An arginine, with its long, positively charged side chain, marks one edge of the binding site on this target, a bacterial uracil-DNA glycosylase-like domain-containing protein. Nearby lies a loop carrying leucine, alanine and serine side chains. The binder is a 65-residue miniprotein.

Target sequence: MALRDVLTSRPKILFVGINPGLRSEALGHHFAGPGNPFWRLLHAAHLVPEPLTYAEDGRLPEFGMAMTNLCPRATRSASELGRDELEDGRRVLDRKIGRLRPELVVFVGLTLYRAFFGKSRIGAPGPGLKPDRIHGARVFVLPNPSGLNASFPGFADKLRWFKRLGTSLSDIAKG

Starting binder: SEKEKEFEKSLDDFEMANGMEFLPGESYEIILKKLKRILANPKYSGNKDIQDFIKKLEDLIKSLK

Predicted starting complex, target first:
Amino acid sequence: MALRDVLTSRPKILFVGINPGLRSEALGHHFAGPGNPFWRLLHAAHLVPEPLTYAEDGRLPEFGMAMTNLCPRATRSASELGRDELEDGRRVLDRKIGRLRPELVVFVGLTLYRAFFGKSRIGAPGPGLKPDRIHGARVFVLPNPSGLNASFPGFADKLRWFKRLGTSLSDIAKG
Amino acid sequence: SEKEKEFEKSLDDFEMANGMEFLPGESYEIILKKLKRILANPKYSGNKDIQDFIKKLEDLIKSLK
């Protein structure tokens, strides 16, 4: 049973994960893994005006936000996703973005960004606003919020980029 | 090299599986340091995926010398 997207038309931000973890699918909520800091980061970066728990992911449209995954199948590990499955996910996500028309697509993870665009680790840029466009939408990349993130291990390391997302969103709205 | 190309596929799978990310252009020695730093944290010190990958990376580094 696939975890349902949290959608709204023409969102300011469409957040994209790789695929659901087993706990997120079991609970029916995004980023519900124990200790996952995504929701705390979202509030600490002032992207939402009040703290949300994972159980409140359905409230994202109240703030002009939507959330989906590249692949809908829940797994213990994203490594269980096959090459063909990732390619199918890319096509479905591309069509989804074309229908929703977000201002900004936010990939939650550098590896996800590379997978979507077929880029290798060598030469791929780090987090931040990207020159890529998907049906006119701008693209921003966040570090994976995982505690195992080798390059962004602490809350503060990740928070810097969530705050940069806020600045980039403000700049896109002005110009 | 073909060894490095094969390792890069393995690294990509490892990163995705663990939610672990390395900065673009980092050398294998830097990646190894970061992995060992993670294992130094008691929360992760018993993580077999990381332990096994460190051995694989150490073997690759030795083979390139």

Every structure and outcome here is computed by a model, and none is measured in an assay. Each trial alters the reference, the best binder so far, and is compared with it.

The first trial, E2K, reverses a charge in the binder's first helix, where Glu2 has no steady contact with the target. The change is predicted to leave binding about the same. Lys2 also makes no lasting contact, which probably explains the indifference, and Glu2 stays.

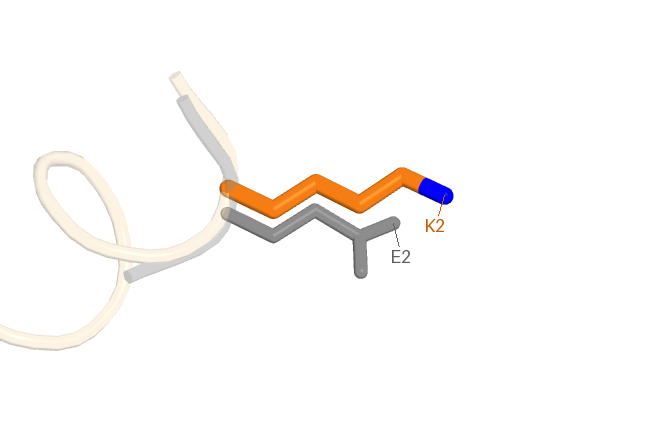
E2K, with no target residue near enough to draw; close-ups show old side chains in gray, new ones in orange and target residues in blue. Throughout, dashed lines are the polar contacts of just the one model drawn; the description keeps to bonds found in a majority of the models.

E15R reverses another charge on that helix. Glu15 rests against the target's Thr111 and forms a salt bridge with its Arg114. This change is predicted to impair binding severely. The model no longer places the binder with confidence, plausibly because an attraction to Arg114 has become a repulsion.

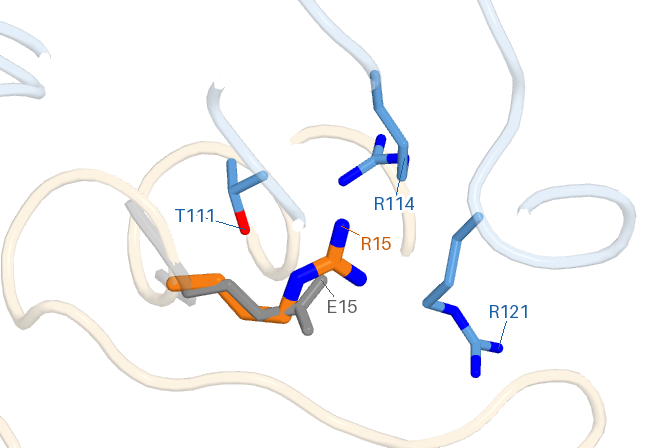
E15R with the target's Thr111, Arg114 and Arg121.

In the first helix, Asn18 hydrogen-bonds through its backbone to the target's Ser146. Replacing it, in N18H, is predicted to improve binding, and His18 joins the reference. The same backbone bond remains, so the contacts do not explain the gain.

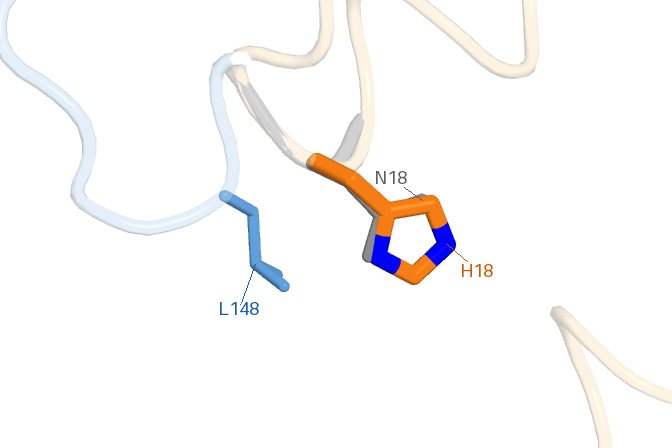
N18H beside the target's Leu148.

L11F enlarges Leu11, a first-helix residue lying against the target's Arg121. It is predicted to impair binding. Phe11 still touches the arginine, but the binder's Glu26 loses its backbone bond to it, and Pro24 leaves the target's Gly126. The ring may shift this edge of the interface.

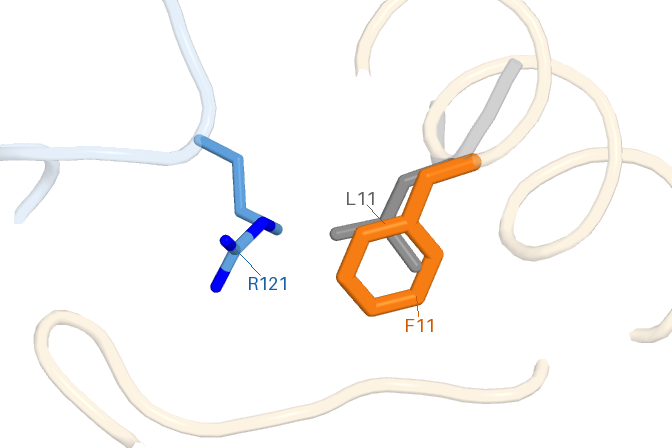
L11F beside the target's Arg121.

I31E places an acid in the second helix, where Ile31 only grazes the target's Arg121. The model predicts impaired binding. Glu31 does form a salt bridge with the arginine, but the same Glu26 and Pro24 contacts disappear. A new ion pair may not repay the loss of a hydrophobic side chain that supports the binder's fold.

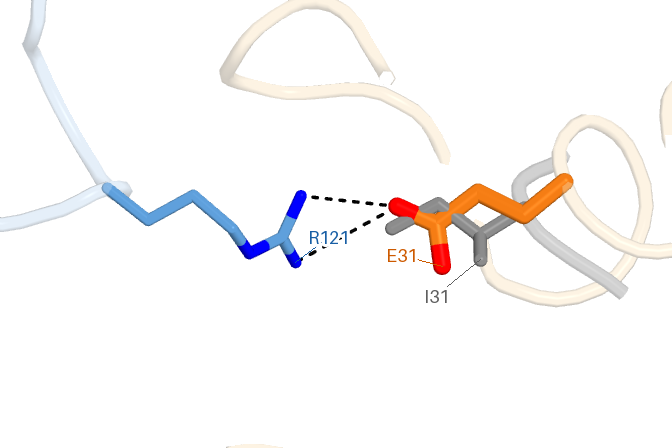
I31E beside the target's Arg121.

F22A and E26Y come together in the binder's loop. Phe22 lies on the target's Ala150, and the Glu26 backbone bonds to its Arg121. The pair is predicted to impair binding. Tyr26 keeps that bond, but Ala22 hardly reaches the target, and backbone bonds from Glu21 and Leu23 to the target's Ser151 are lost. Either change could have unsettled the loop.

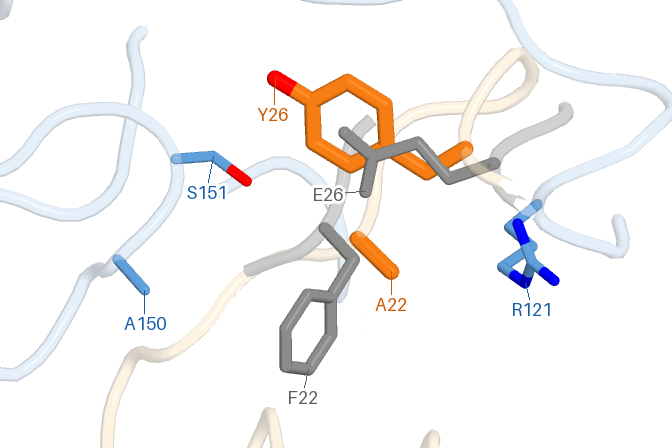
F22A and E26Y with the target's Arg121, Ala150 and Ser151.

E15G removes the side chain that meets the target's Thr111 and Arg114, while Y44D replaces a loop tyrosine resting on its Leu148. Predicted binding is impaired. Gly15 has no steady contact, and Asp44 only brushes the leucine. Both the lost salt bridge and the lost aromatic cover are plausible causes.

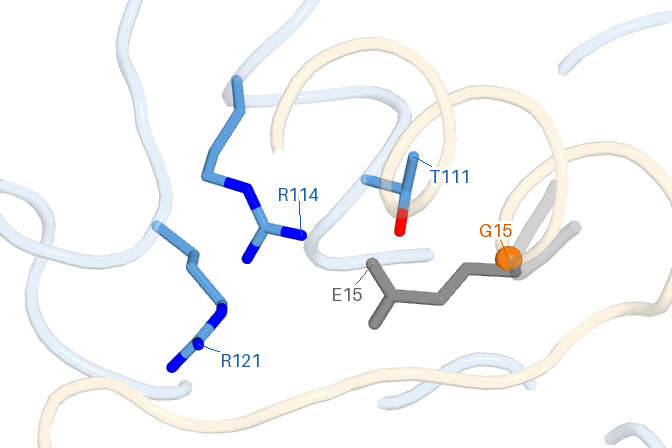
E15G with the target's Thr111, Arg114 and Arg121.

Ile38, in the second helix, touches the target's Ala150. Exchanging it for tryptophan, I38W, is predicted to impair binding. Trp38 bonds to the backbone of the target's Leu148 and lies against Leu148 and Pro153, but no longer against Ala150. Despite these new contacts, the large ring may fit less well than a compact branched chain.

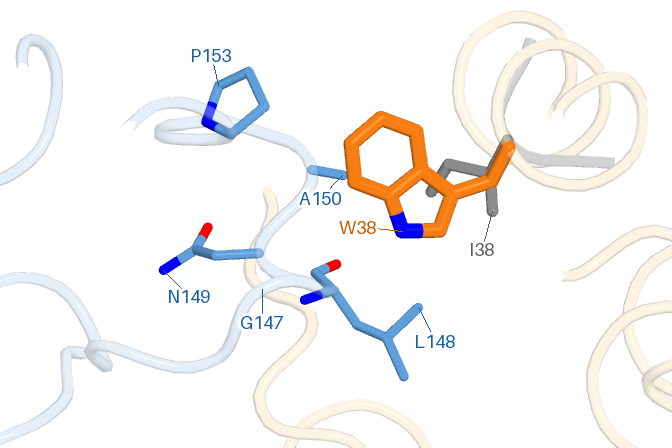
I38W with the target's Leu148, Ala150 and Pro153.

M20S and E26D shorten two loop residues: Met20, which lies on the target's Leu148, and Glu26, whose backbone bonds to its Arg121. Together they are predicted to improve binding, and both enter the reference. Ser20 hydrogen-bonds to the Leu148 backbone, Asp26 keeps the Arg121 bond, and His18 now rests on Leu148. The Phe22 backbone gains a bond to the target's Arg114, although Asp12 loses its salt bridge there. The loop may sit better, but this trial cannot divide the credit.

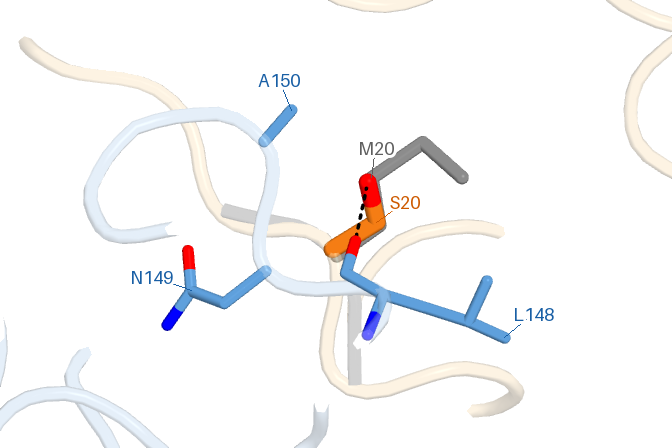
M20S with the target's Leu148, Asn149 and Ala150.

M16L alters a first-helix methionine that touches the target's Ile18, Ala78 and Thr111. Little difference in binding is predicted, so Met16 stays. Leu16 keeps those neighbours and adds the target's Ser79, suggesting that either hydrophobic chain can fill this space.

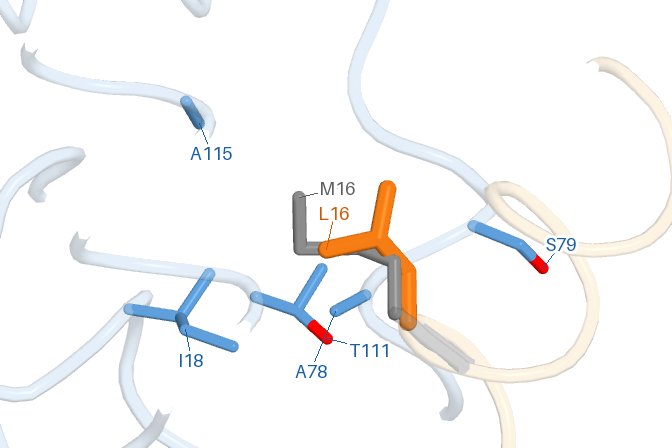
M16L with the target's Ile18, Ala78, Ser79 and Thr111.

H18Y exchanges one ring for another, at a residue that bonds to the target's Ser146 and leans on its Leu148. Predicted binding is essentially unchanged, and His18 remains. Tyr18 makes the same contacts, so either flat ring seems to serve.

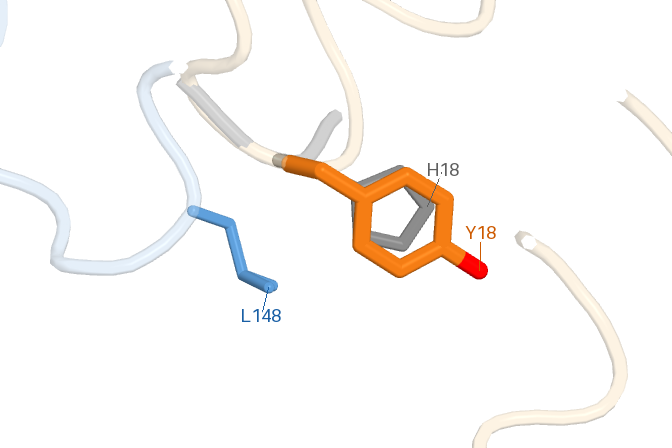
H18Y beside the target's Leu148.

D26Y puts a ring in place of the loop aspartate whose backbone bonds to the target's Arg121. The model predicts that this greatly impairs binding. Tyr26 keeps the bond and adds one to the target's Ser151, while the binder's Lys34 loses its hold on that serine. The tyrosine may displace the lysine, and it also removes a negative charge near Arg121.

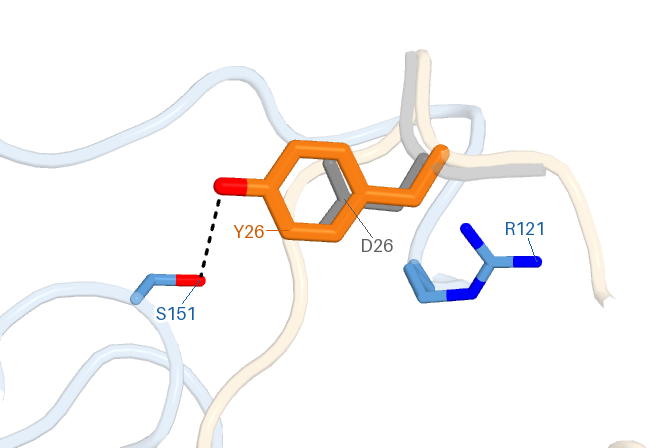
D26Y with the target's Arg121 and Ser151.

G19E and I38F both add bulk. The loop residue Gly19 skims the target's Asn144, Ser146, Leu148 and Asn149, and Ile38 now touches both Leu148 and Ala150. The combination is predicted to impair binding. Glu19 presses on Ser146, His18 loses its contacts, and Phe38 keeps only Leu148. Crowding at either position could be responsible.

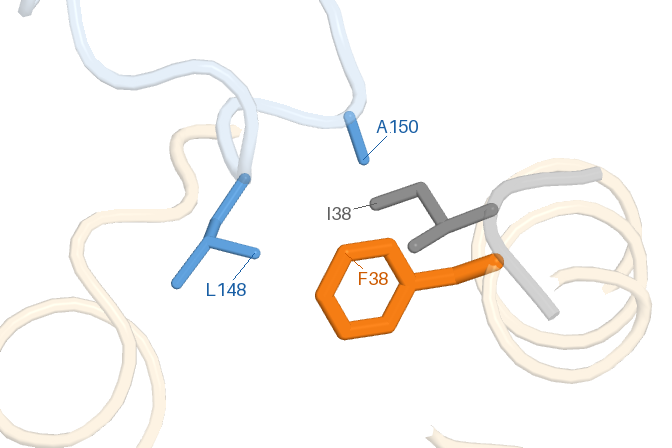
I38F with the target's Leu148 and Ala150.

I50F enlarges a third-helix residue that only just reaches the target's Leu148. It is predicted to improve binding and is carried forward. Phe50 settles against the leucine, probably filling a hydrophobic gap, and the binder's Arg37 gains a hydrogen bond to the backbone of the target's Ala150.

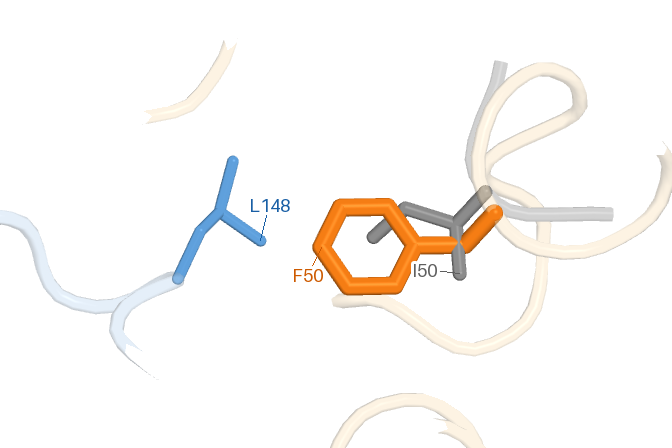
I50F beside the target's Leu148.

R37D replaces that second-helix arginine, the partner of the target's Ala150 backbone. Binding is predicted to stay much the same, and Arg37 is kept. Asp37 has no steady contact, so the arginine's bond probably contributes little.

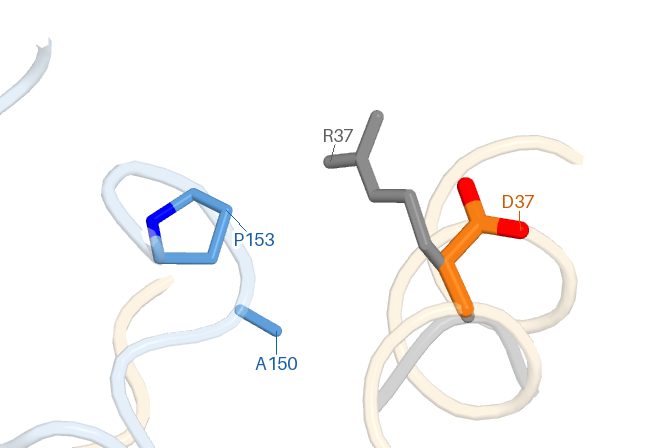
R37D with the target's Ala150 and Pro153.

I31R changes the isoleucine grazing the target's Arg121, and F50I replaces the ring lying on its Leu148. The pair is predicted to impair binding sharply. Arg31 brings like charge close to Arg121, Ile50 scarcely reaches the leucine, and the binder's loop loses backbone bonds to Arg114 and Arg121. Isoleucine has already proved less favorable at position 50, and repulsion may add to the cost.

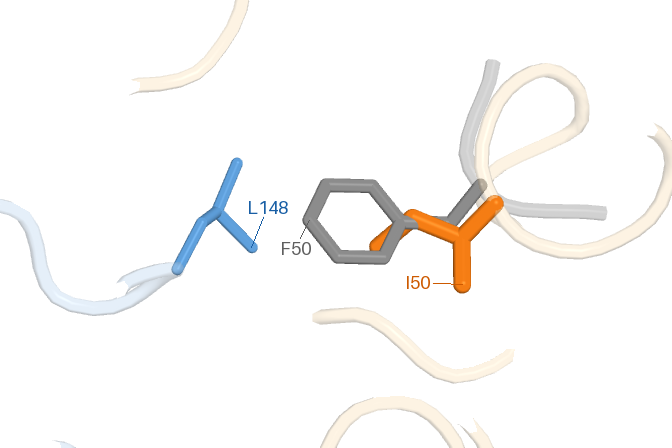
F50I beside the target's Leu148.

D26E lengthens Asp26, bonded through its backbone to the target's Arg121, by one methylene group. This is predicted to impair binding. Glu26 makes the same bond, so the contacts offer no explanation. The trial does isolate a preference for aspartate, perhaps because the shorter acid better steadies the loop.

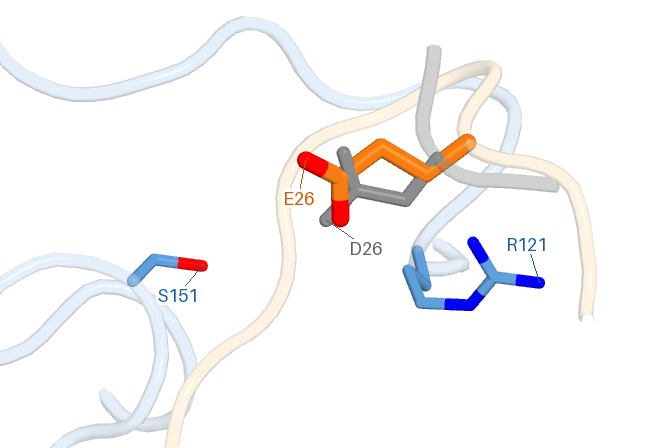
D26E with the target's Arg121 and Ser151.

E21T and Y44T introduce threonines in two loops. Glu21 nestles among the target's Gly109, Leu110, Asn144 and Asn149, hydrogen-bonding to Asn149 and the backbones of Leu110, Thr111 and Asn144, while Tyr44 covers Gly147 and Leu148. The model predicts heavily impaired binding. Thr21 keeps backbone bonds to Asn149 and Ser151 but loses the side-chain network, and Thr44 touches only Leu148. Losing that network is a likely cause, though the changes are not separated.

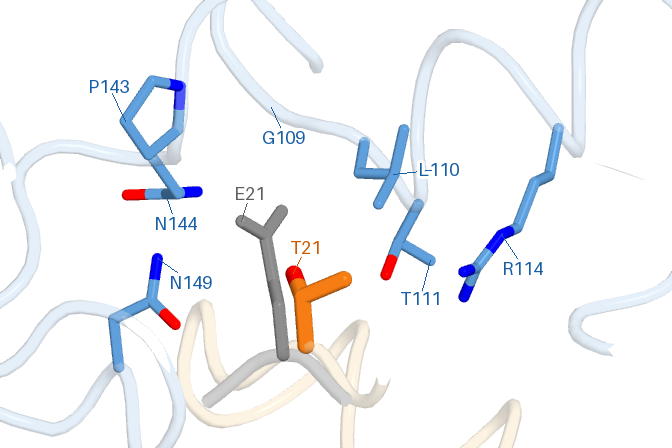
E21T with the target's Gly109, Leu110, Thr111, Asn144 and Asn149.

G19H adds a ring where Gly19 skims the target's loop, and K34N shortens a second-helix lysine that lies on the target's Ala150 and bonds to its Ser151. Together they are predicted to impair binding greatly. His19 bonds to the target's Asn144, but His18 loses its contacts, as it did beside Glu19, and Asn34 no longer reaches Ser151. Crowding and lost reach may both contribute.

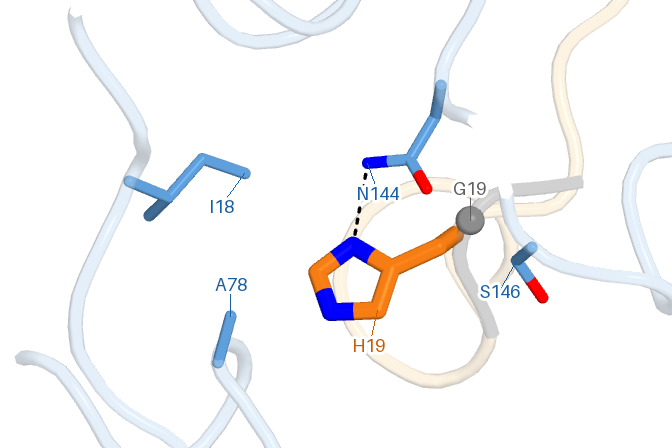
G19H with the target's Ile18, Ala78, Asn144 and Ser146.

The best design overall carries N18H, M20S, E26D and I50F. Its interface is modelled with confidence, and it is predicted to bind far better than the starting binder.

Final binder: SEKEKEFEKSLDDFEMAHGSEFLPGDSYEIILKKLKRILANPKYSGNKDFQDFIKKLEDLIKSLK

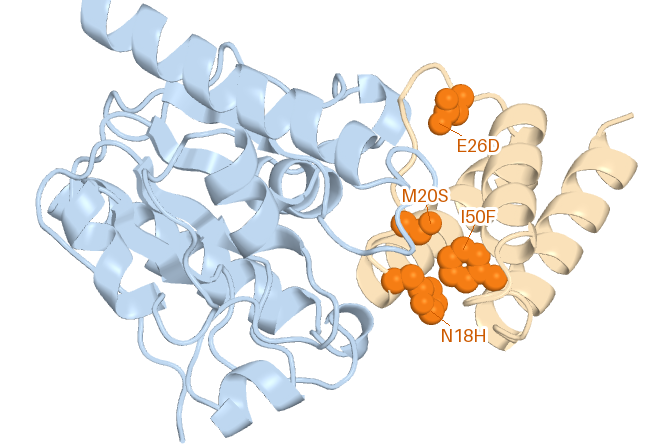
The final complex, with the target in pale blue, the binder in pale orange and side chains that differ from the start as orange spheres.

For this target, the predictions favor a binder that surrounds Leu148 with fitted side chains: histidine or tyrosine at binder position 18, isoleucine at 38 and phenylalanine at 50. They favor an acid at 15 facing the target's Arg114, the short acid aspartate at 26, and methionine or leucine at 16. Glu21, with its hydrogen bonds to the target's backbone, appears central, although it was changed only in a pair. The same caution applies to keeping Gly19, Ser20, Phe22, Lys34 and Tyr44, while positions 2 and 37 tolerate charge reversal.

The predictions disfavor positive charge facing the target's arginines, a charged residue in place of Ile31, and bulky rings at 11, 26 or 38. At those positions, a new contact can come at the expense of one the binder already has.